Student: How does an antibody grip a site made mostly of loops, where greasy side chains sit among charges and a glutamine-rich tail? The target is a CENP-V/GFA domain-containing protein from Rhodobacterales.

Target sequence: MVRGGCLCGGVTFELTGALRNSVACHCIQCRKTSGHYVSATQVGPEQLLLTRQDSLQWYQSSPVAARGFCNICGSSLFWRHDGDNGATSVMSGTLDAPTGIATEKHIFVADKGDYYTIADGLPQQGQ

Starting antibody Fv: VH: QVQLVQSGAEVKKPGSSVKVSCKASGGSISDYGTHWVRQAPGQGLEWMGEIDLFLGMIDYNQRFKGRVTITADESTSTAYMELSSLRSEDTAVYYCARPETDGPGDAFSIWGQGTLVTVSS VL: DIVMTQTPLSLSVTPGQPASISCRSSQSLVTSDGVTFLHWYLQKPGQSPQLLIYEASKRFSGVPDRFSGSGSGTDFTLKISRVEAEDVGVYYCMQSLKFPRTFGQGTKLEIK

A model of the two together, with the target as the first chain:
């Protein structure tokens, strides 16, 4: 079991079961919501337990997807596709150590910011 | 060594649907996206869409205007492509393809054997 | 959609001679780090396509070193230093930078 939450504690959660290794997402939305790019794992609906959600707010970031964030401290926490199997992407930086996961690959590097380089040798996908 | 094994050839009438299967043997379909590419007789390759269970994503080529549905069954390691409202122009060989982990990024290093779908009245 | 244009559409080569195939994209396929999302495939007669070159210049495992790829931005080249009989087929470039994935029209290579 891995615990996590936002900076101020207004959102806290627990993840149960095995966690997939994270992906680094360089899409424009991930860059704008984080200030860089994000690392995220993904869990099914039975794996995520919100233990506190007082400040959890959802923003419909596209016609088909929403992003969960803390409306007090601004922490970006979740991404969820509306019509999917109930899976939730969880931003790796919100997890308490030890997480047991590592970054496996980079996605959406077509939208990568120009202010950094990717030098870890991991696989890259354009979109 | 992952192999992609597709269902057999089909003959269909215009206006009907076809569902082609692609089974990942020696691995899982949940590790990488499964892409669908078709080739009309004597023609080039045309990308139709992708399902990626690892990323939780499905993407379609808009040229098919919602006629394509891509699904997967993790328990059988099988991806499916269904094309509806068939026209004679949909006569083609349909391939599934995917990348692999080591090296090629998002290039298609693994291809199924192809499934001929013939649409005729 | 990113349009991929191959030239020539057909070529006929004497065994042992070089061949060169061009692919041009309607948009740059290169990230700010210089990673290029352009790949080359060979479809031999009666077979599924097979990967030859990925990311413009990287040879896939098991591909002979007589095959090489080069280029950046929008202009890419596949070269075969010495064409052999087993190289016959149709060569395709593909971009993977954006959806939908798009292929060039193909270049048919034949032996004289």
């Amino acid at each position: 079991m891995v615990r996590g939450g936002c900076l101020c504690g207004g959102v806290t959660f627990e993840l149960t079961g095995a966690l997939r290794n994270s992906v680094a997402c360089h899409c424009i939305q991930c860059r704008k919501t984080s200030g860089h790019y994000v690392s995220a794992t993904q869990v099914g609906p039975e794996q995520l337990l919100l233990t506190r959600q007082d400040s959890l707010q959802w923003y419909q970031s596209s016609p088909v997807a929403a992003r969960g964030f803390c409306n007090i401290c601004g922490s970006s926490l979740f991404w969820r596709h509306d019509g999917d199997n109930g899976a939730t992407s969880v931003m790796s930086g919100t997890l308490d150590a030890p997480t047991g996961i590592a970054t496996e690959k980079h996605i959406f590097v077509a939208d990568k910011g120009d202010y950094y380089t990717i030098a870890d040798g991991l696989p890259q996908q354009g979109q | 060594q992952v192999q992609l094994v597709q269902s057999g050839a089909e003959v269909k009438k215009p206006g009907s649907s076809v569902k082609v299967s692609c089974k990942a043997s020696g691995g899982s379909i949940s590790d990488y996206g499964t892409h669908w590419v078709r080739q009309a007789p004597g023609q080039g390759l045309e990308w139709m869409g992708e399902i990626d269970l690892f990323l939780g994503m499905i993407d379609y080529n808009q040229r098919f205007k919602g006629r394509v549905t891509i699904t997967a069954d993790e328990s059988t390691s099988t991806a499916y492509m269904e094309l509806s409202s068939l026209r004679s122009e949909d006569t083609a060989v349909y391939y599934c393809a995917r990348p692999e982990t080591d090296g090629p990024g998002d290039a298609f290093s693994i291809w199924g054997q192809g499934t001929l779908v013939t649409v005729s009245s | 959609d990113i349009v991929m244009t191959q030239t020539p559409l057909s070529l006929s080569v004497t065994p042992g001679q070089p061949a060169s195939i061009s692919c041009r994209s309607s948009q740059s396929l290169v990230t700010s780090d210089g990673v290029t999302f352009l790949h080359w495939y060979l479809q031999k007669p009666g077979q599924s396509p097979q990967l030859l070159i990925y990311e413009a210049s990287k040879r896939f495992s098991g591909v002979p070193d007589r095959f090489s790829g080069s280029g950046s931005g929008t202009d890419f080249t596949l070269k075969i230093s010495r064409v052999e009989a087993e190289d016959v087929g149709v060569y395709y470039c593909m971009q993977s930078l954006k959806f939908p994935r798009t292929f060039g029209q193909g270049t048919k290579l034949e032996i004289k």

Tutor: It has to cover the greasy parts while giving buried polar groups new partners in place of water. All structures and outcomes here are computed, not measured. Numbering is sequential along each chain; binder residues carry VH or VL, and the rest are the target's.

Student: The first step swaps VH Met57 to Leu and VL Asp33 to Asn. The methionine rests on Phe108; the aspartate forms a salt bridge with Lys112. Quick check: gain, loss, or wash?

Tutor: A predicted loss. Leucine only grazes Phe108, and asparagine keeps a hydrogen bond to the Ile118 backbone but loses the salt bridge. Either could be responsible.

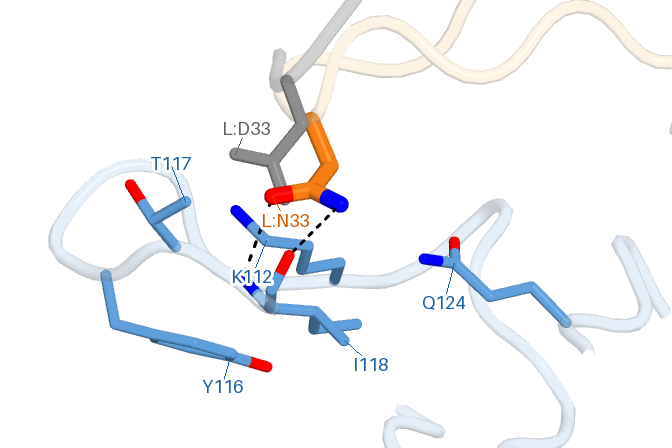
VL Asp33 to Asn near Lys112 and Ile118, with the old side chain gray, the new one orange and target residues blue. Dashes in these pictures mark polar contacts in a single prediction; some don't hold up in repeat predictions, and the text doesn't count them.

Student: Take VH Tyr32 to Asp and VL Phe37 to His. The tyrosine brushes Lys105; the phenylalanine lies against Val109 and tail residues Gln124 to Gly126. Choose a label: beneficial, detrimental, or neutral.

Tutor: Severely detrimental, by prediction. No reliable bound arrangement emerges, so new contacts are unknown. A smaller, more polar ring may cover Val109 poorly.

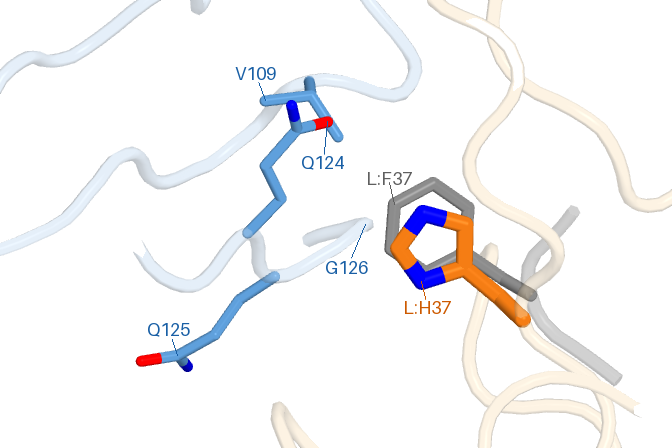
VL Phe37 to His beside Val109, Gln124, Gln125 and Gly126.

Student: Now VH Phe54 to Lys, VH Leu55 to Glu and VL Phe99 to Gln. The VH pair covers Arg20, Val23, Glu104, Lys105 and Ile107; VL Phe99 meets Gln127. Should I expect binding to be kept, gained or lost?

Tutor: Likely lost, by a wide margin. The antibody cannot be placed with confidence. Putting charges against greasy Val23 and Ile107 is a plausible cause.

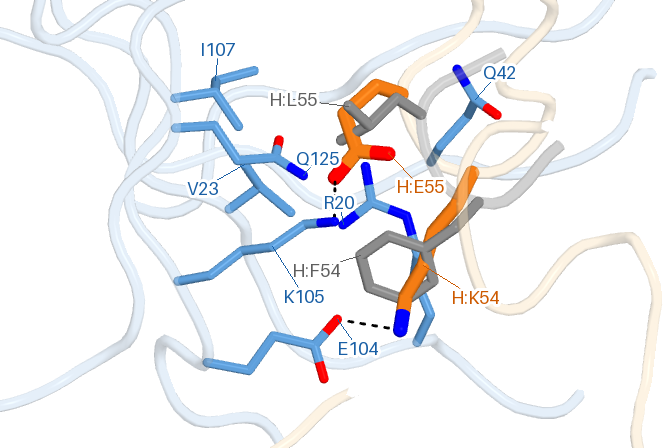
VH Phe54 to Lys and VH Leu55 to Glu near Val23 and Ile107.

Student: Suppose we swap VL Leu29 to Val, VL Lys98 to Tyr and VL Phe99 to Lys. The first has no lasting target contact; the others touch Gln127. Would this be a poorer binder?

Tutor: No, a better one in the predictions, and all three swaps enter the best design so far. Tyrosine reaches Ala110 as well as Gln127, lysine preserves the backbone hydrogen bond to Gln127, and valine stays off the interface. The broader packing may help, but no swap is isolated.

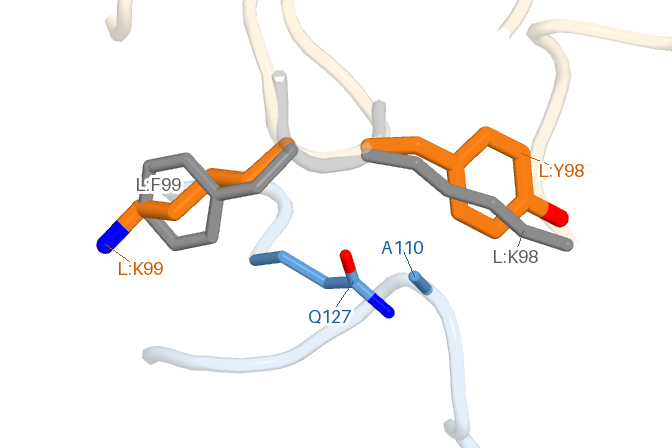
VL Lys98 to Tyr and VL Phe99 to Lys beside Ala110 and Gln127.

Student: Next come VH Gly56 to Ser, VL Ser32 to Thr and VL Tyr98 to Lys. The glycine skims Gln42, the serine hydrogen-bonds to Lys112 and Gly113, and the tyrosine covers Ala110 and Gln127. Does this favour binding or disfavour it?

Tutor: Neither, the predictions suggest, so nothing is kept. The new serine bonds to Gln42, threonine preserves both hydrogen bonds, and lysine gives up Ala110. These effects may be small or may cancel.

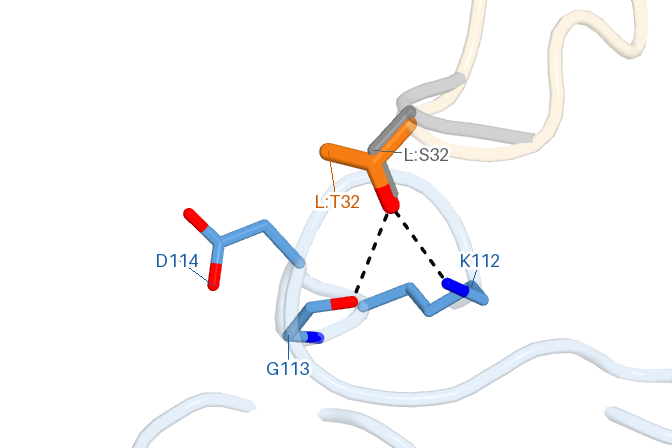
VL Ser32 to Thr beside Lys112, Gly113 and Asp114.

Student: Consider VH Phe54 to Met, VH Leu55 to Phe and VL Phe37 to Leu. The VH pair shares Val23, while the VL ring covers Val109 and the tail. Stronger than the best design so far, or weaker?

Tutor: Much weaker, as modelled. VH Met54 loses the backbone bond to Arg20, VH Phe55 moves toward Cys25, Ala40 and Ser89, and VL Leu37 hardly reaches its partners. All three remain hydrophobic, so shape apparently matters too.

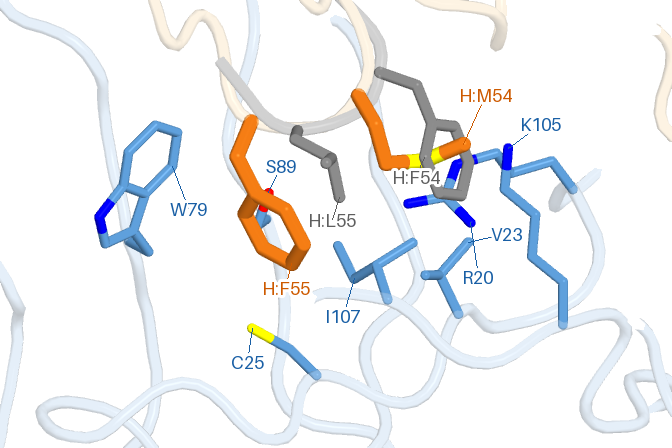
VH Leu55 to Phe and VH Phe54 to Met near Val23, Cys25 and Ile107, with the old binder laid onto the new pose.

Student: What about VH Asp52 to Ser with VL Phe37 to Trp? The aspartate grazes Lys105 and Gln125; the phenylalanine sits against Val109 and the tail. Gain, loss, or wash?

Tutor: A large predicted loss, with no dependable complex to inspect. Tryptophan may be too bulky. Histidine, leucine and tryptophan all fare badly at VL position 37, suggesting a close fit for phenylalanine, though each comes with other swaps.

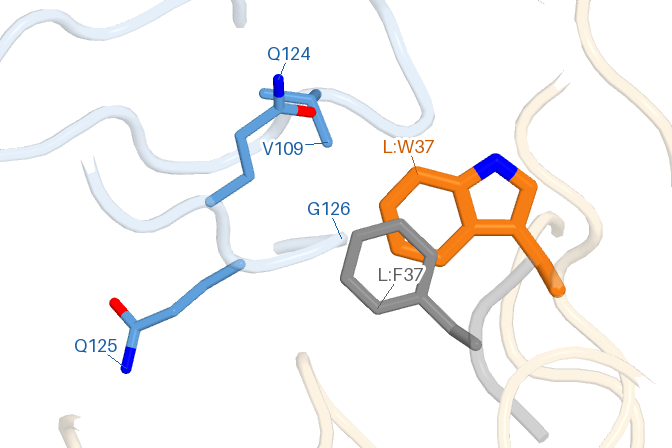
VL Phe37 to Trp beside Val109, Gln124, Gln125 and Gly126.

Student: This step has VH Asp52 to Trp, VH Gly56 to Ser and VL Val35 to Asn. The originals only brush the target, around Lys105, Gln42 and Gln124 respectively. Beneficial, detrimental, or neutral?

Tutor: Computed to be detrimental. Yet tryptophan settles against Ile107 and Gln125, serine hydrogen-bonds to Gln42, and asparagine to Gln124. The added contacts don't explain the decline.

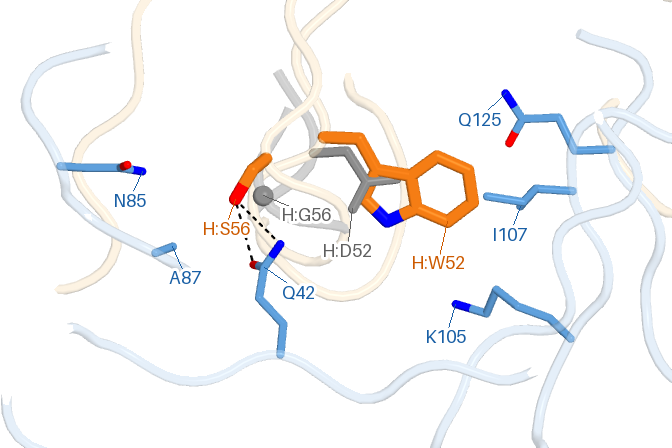
VH Asp52 to Trp and VH Gly56 to Ser near Gln42, Ile107 and Gln125.

Student: Now VL Ser32 to Ile and VL Asp33 to Asn. Both originals engage Lys112, and the serine also bonds to the Gly113 backbone. Is the variant expected to keep, gain or lose binding?

Tutor: Expected to lose a great deal. Isoleucine touches Asp114 but has no hydroxyl for those hydrogen bonds, and asparagine cannot form the salt bridge. Depriving Lys112 of both polar partners probably hurts.

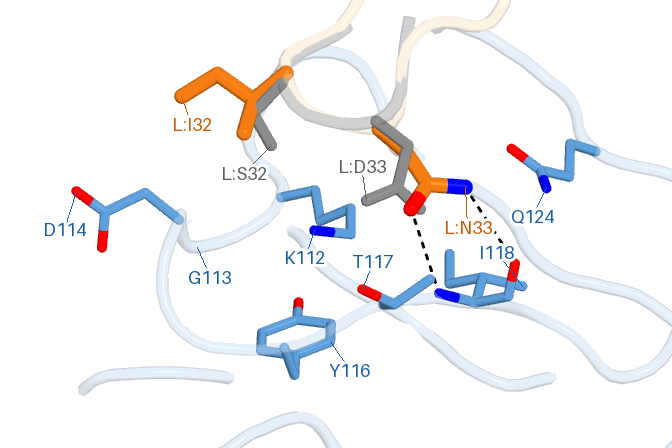
VL Asp33 to Asn and VL Ser32 to Ile near Lys112, Gly113 and Asp114.

Student: Suppose VH Leu53 to Pro, VL Ser32 to Thr and VL Tyr98 to Arg are present. The leucine makes no consistent contact, the serine holds Lys112 and Gly113, and the tyrosine meets Ala110 and Gln127. A poorer binder?

Tutor: No, predicted to be about as good, and the swaps are left behind. Proline stays clear and threonine keeps the bonds. Arginine retains the packing, bonds to the Ala110 backbone and pairs with Asp111. The cost of shedding water may offset those additions.

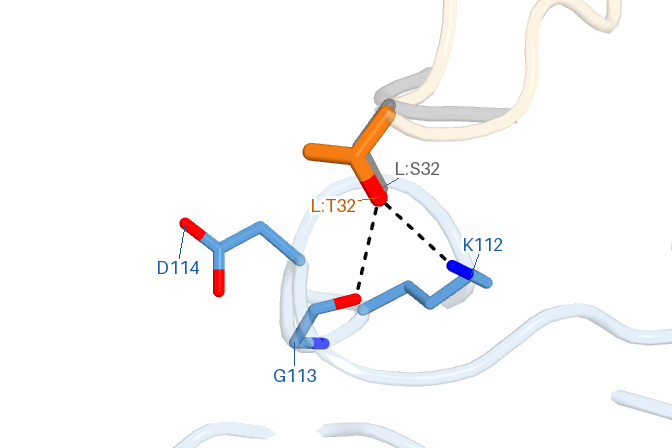
VL Ser32 to Thr with Lys112, Gly113 and Asp114.

Student: Take VH Phe54 to Tyr, VH Leu55 to Tyr and VL Tyr98 to Lys. The VH pair covers the patch around Val23; the VL tyrosine touches Ala110 and Gln127. Does that favour binding or disfavour it?

Tutor: Disfavours it, in the model. VH Tyr54 adds hydrogen bonds to Asn21 and Glu104, and VH Tyr55 bonds to Gln125 but leaves Val23. VL Lys98 loses Ala110. The new polar bonds may not repay the lost packing.

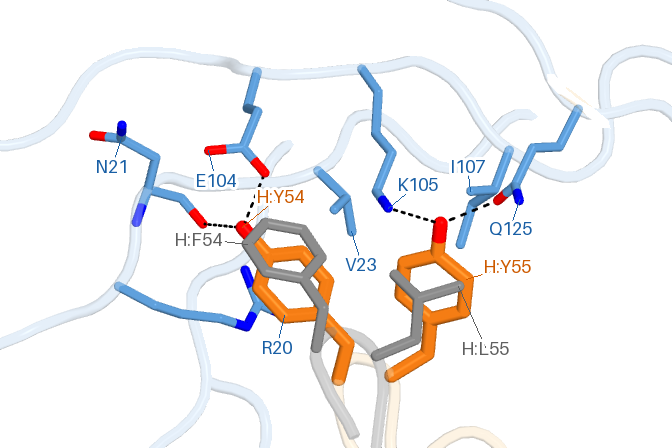
VH Phe54 to Tyr and VH Leu55 to Tyr near Asn21, Val23, Glu104 and Gln125.

Student: Next, VL Lys99 to Leu and VL Arg101 to Tyr. Both originals hydrogen-bond with Gln127, the lysine through its own backbone. Which fits better, a stronger binder or a weaker one?

Tutor: A weaker one, by prediction. Leucine touches Gln127 without the bond, tyrosine finds no stable contact, and VL Tyr98 slips off Gln127. The hold on the tail's end seems to loosen.

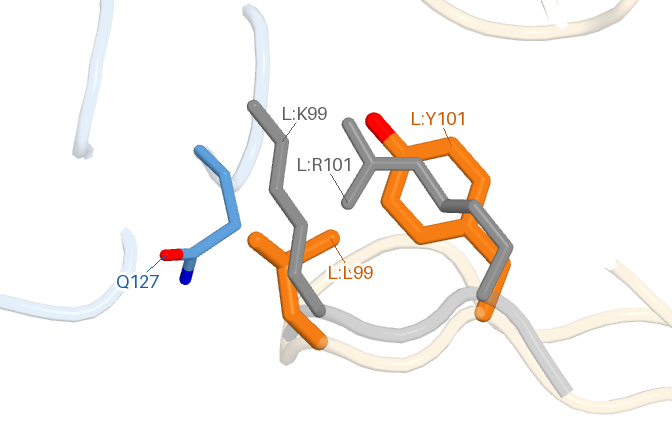
VL Lys99 to Leu and VL Arg101 to Tyr around Gln127.

Student: A quick check on VH Asp106 to Gly with VL Ser96 to Phe. The aspartate lies against Gln125 and bonds to the Gly126 backbone; the serine skims Gly126 and Gln127. Gain, loss, or wash?

Tutor: A heavy computed loss, without a trustworthy binding geometry. Glycine removes a side chain that holds the tail, and phenylalanine might crowd the same spot.

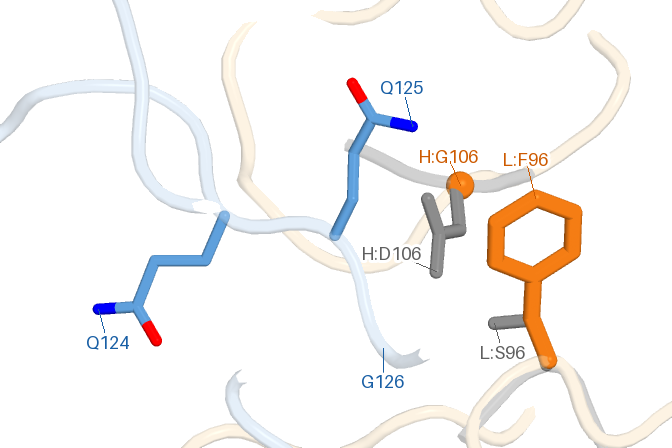
VH Asp106 to Gly and VL Ser96 to Phe near Gln125 and Gly126, with the variant laid onto the earlier design's pose.

Student: Now VL Leu97 to Val and VL Tyr98 to Phe. The leucine contacts Val109 and Ala110, the tyrosine Ala110 and Gln127. Which label: beneficial, detrimental, or neutral?

Tutor: Detrimental, as predicted. Phenylalanine keeps the ring's contacts, and valine keeps a backbone bond with Gln127 but no longer reaches Val109. The shorter side chain is a reasonable suspect, though the missing hydroxyl could contribute.

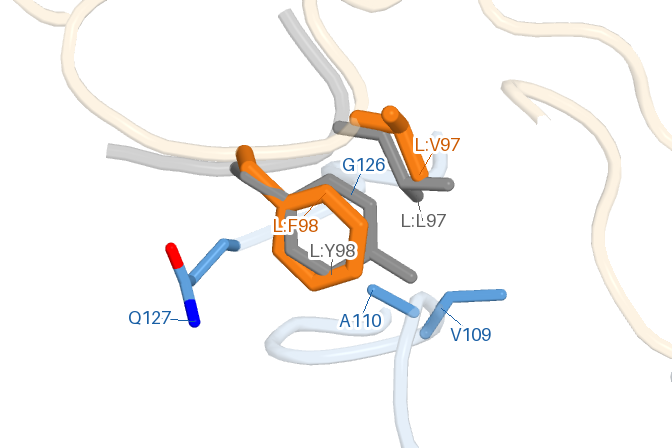
VL Leu97 to Val and VL Tyr98 to Phe near Val109, Ala110 and Gln127.

Student: Consider VH Gly105 to Ala and VL Ser32 to Thr. The glycine just reaches Gln124; the serine contacts Lys112, Gly113 and Asp114. Should I expect binding to be kept, gained or lost?

Tutor: A gain is expected, and both swaps join the best design so far. Alanine rests on Pro123, while threonine keeps serine's contacts. Elsewhere, the VH Asp31 backbone bonds to Lys105 and VH Tyr32 meets Gln125. The threonine also appears in two neutral steps, which points toward alanine's methyl group without isolating it.

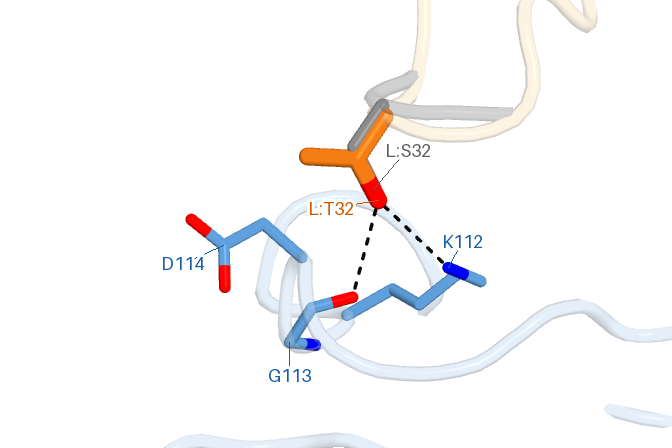
VL Ser32 to Thr next to Lys112, Gly113 and Asp114.

Student: Suppose we swap VH Phe54 to Thr, VH Leu55 to Lys and VH Asp106 to Ser. The first two cover the Val23 and Ile107 patch; the third holds Gln125 and Gly126. Would the binder be poorer?

Tutor: Yes, far poorer in the predictions, with no convincing placement on the target. It probably loses hydrophobic cover and a tail anchor together.

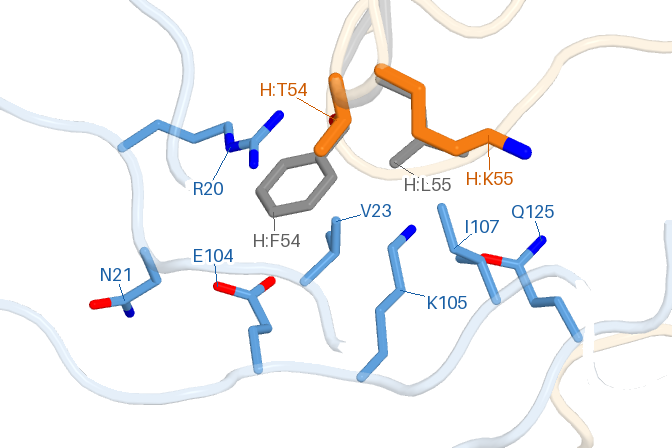
VH Leu55 to Lys and VH Phe54 to Thr near Val23 and Ile107, with the variant laid onto the earlier design's pose.

Student: Take VH Gly56 to Ser and VH Pro104 to Asn. The glycine grazes Gln42; the proline has no regular partner. Does this favour binding or disfavour it?

Tutor: Neither, as modelled, so the best design so far stands. Serine bonds to Gln42, asparagine brushes Pro123 and Gln124, and VH Ala105 gains Gln125. However, VH Asp31, VH Tyr32 and VH Met57 lose contacts, perhaps making it an even trade.

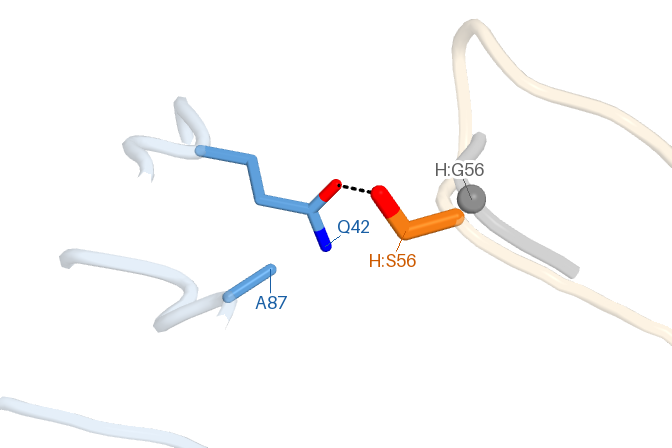
VH Gly56 to Ser beside Gln42 and Ala87.

Student: Which design comes out best overall?

Tutor: The one carrying VH Gly105 to Ala, VL Leu29 to Val, VL Ser32 to Thr, VL Lys98 to Tyr and VL Phe99 to Lys. It is predicted to bind far better than the start, with moderate confidence in the modelled interface.

Its sequence is: VH: QVQLVQSGAEVKKPGSSVKVSCKASGGSISDYGTHWVRQAPGQGLEWMGEIDLFLGMIDYNQRFKGRVTITADESTSTAYMELSSLRSEDTAVYYCARPETDGPADAFSIWGQGTLVTVSS VL: DIVMTQTPLSLSVTPGQPASISCRSSQSVVTTDGVTFLHWYLQKPGQSPQLLIYEASKRFSGVPDRFSGSGSGTDFTLKISRVEAEDVGVYYCMQSLYKPRTFGQGTKLEIK

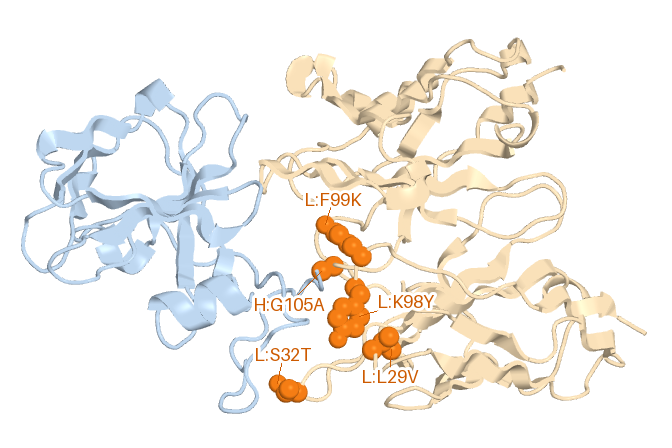
The whole final complex, with the target pale blue, the binder pale orange and side chains that differ from the start as orange spheres.

Student: So what does this target want from a binder?

Tutor: The predictions favour well-fitted hydrophobic side chains: VH Phe54 and VH Leu55 over the Val23 and Ile107 patch, and VL Phe37 and VL Leu97 against Val109. For Lys112, they favour a hydroxyl from serine or threonine at VL position 32 beside the negative charge of VL Asp33. Along the tail, they favour VH Asp106 and VL Arg101 bonding to the target's backbone, with small VH Ala105 against Pro123. VL position 98 looks more tolerant, with tyrosine, arginine or lysine in comparable designs.

Because the swaps come in groups, single-position lessons remain inferences. Still, the predictions argue against putting charges on the Val23 patch, resizing the fitted hydrophobic residues, stripping partners from Lys112 or the tail, and assuming that an extra hydrogen bond makes a better design.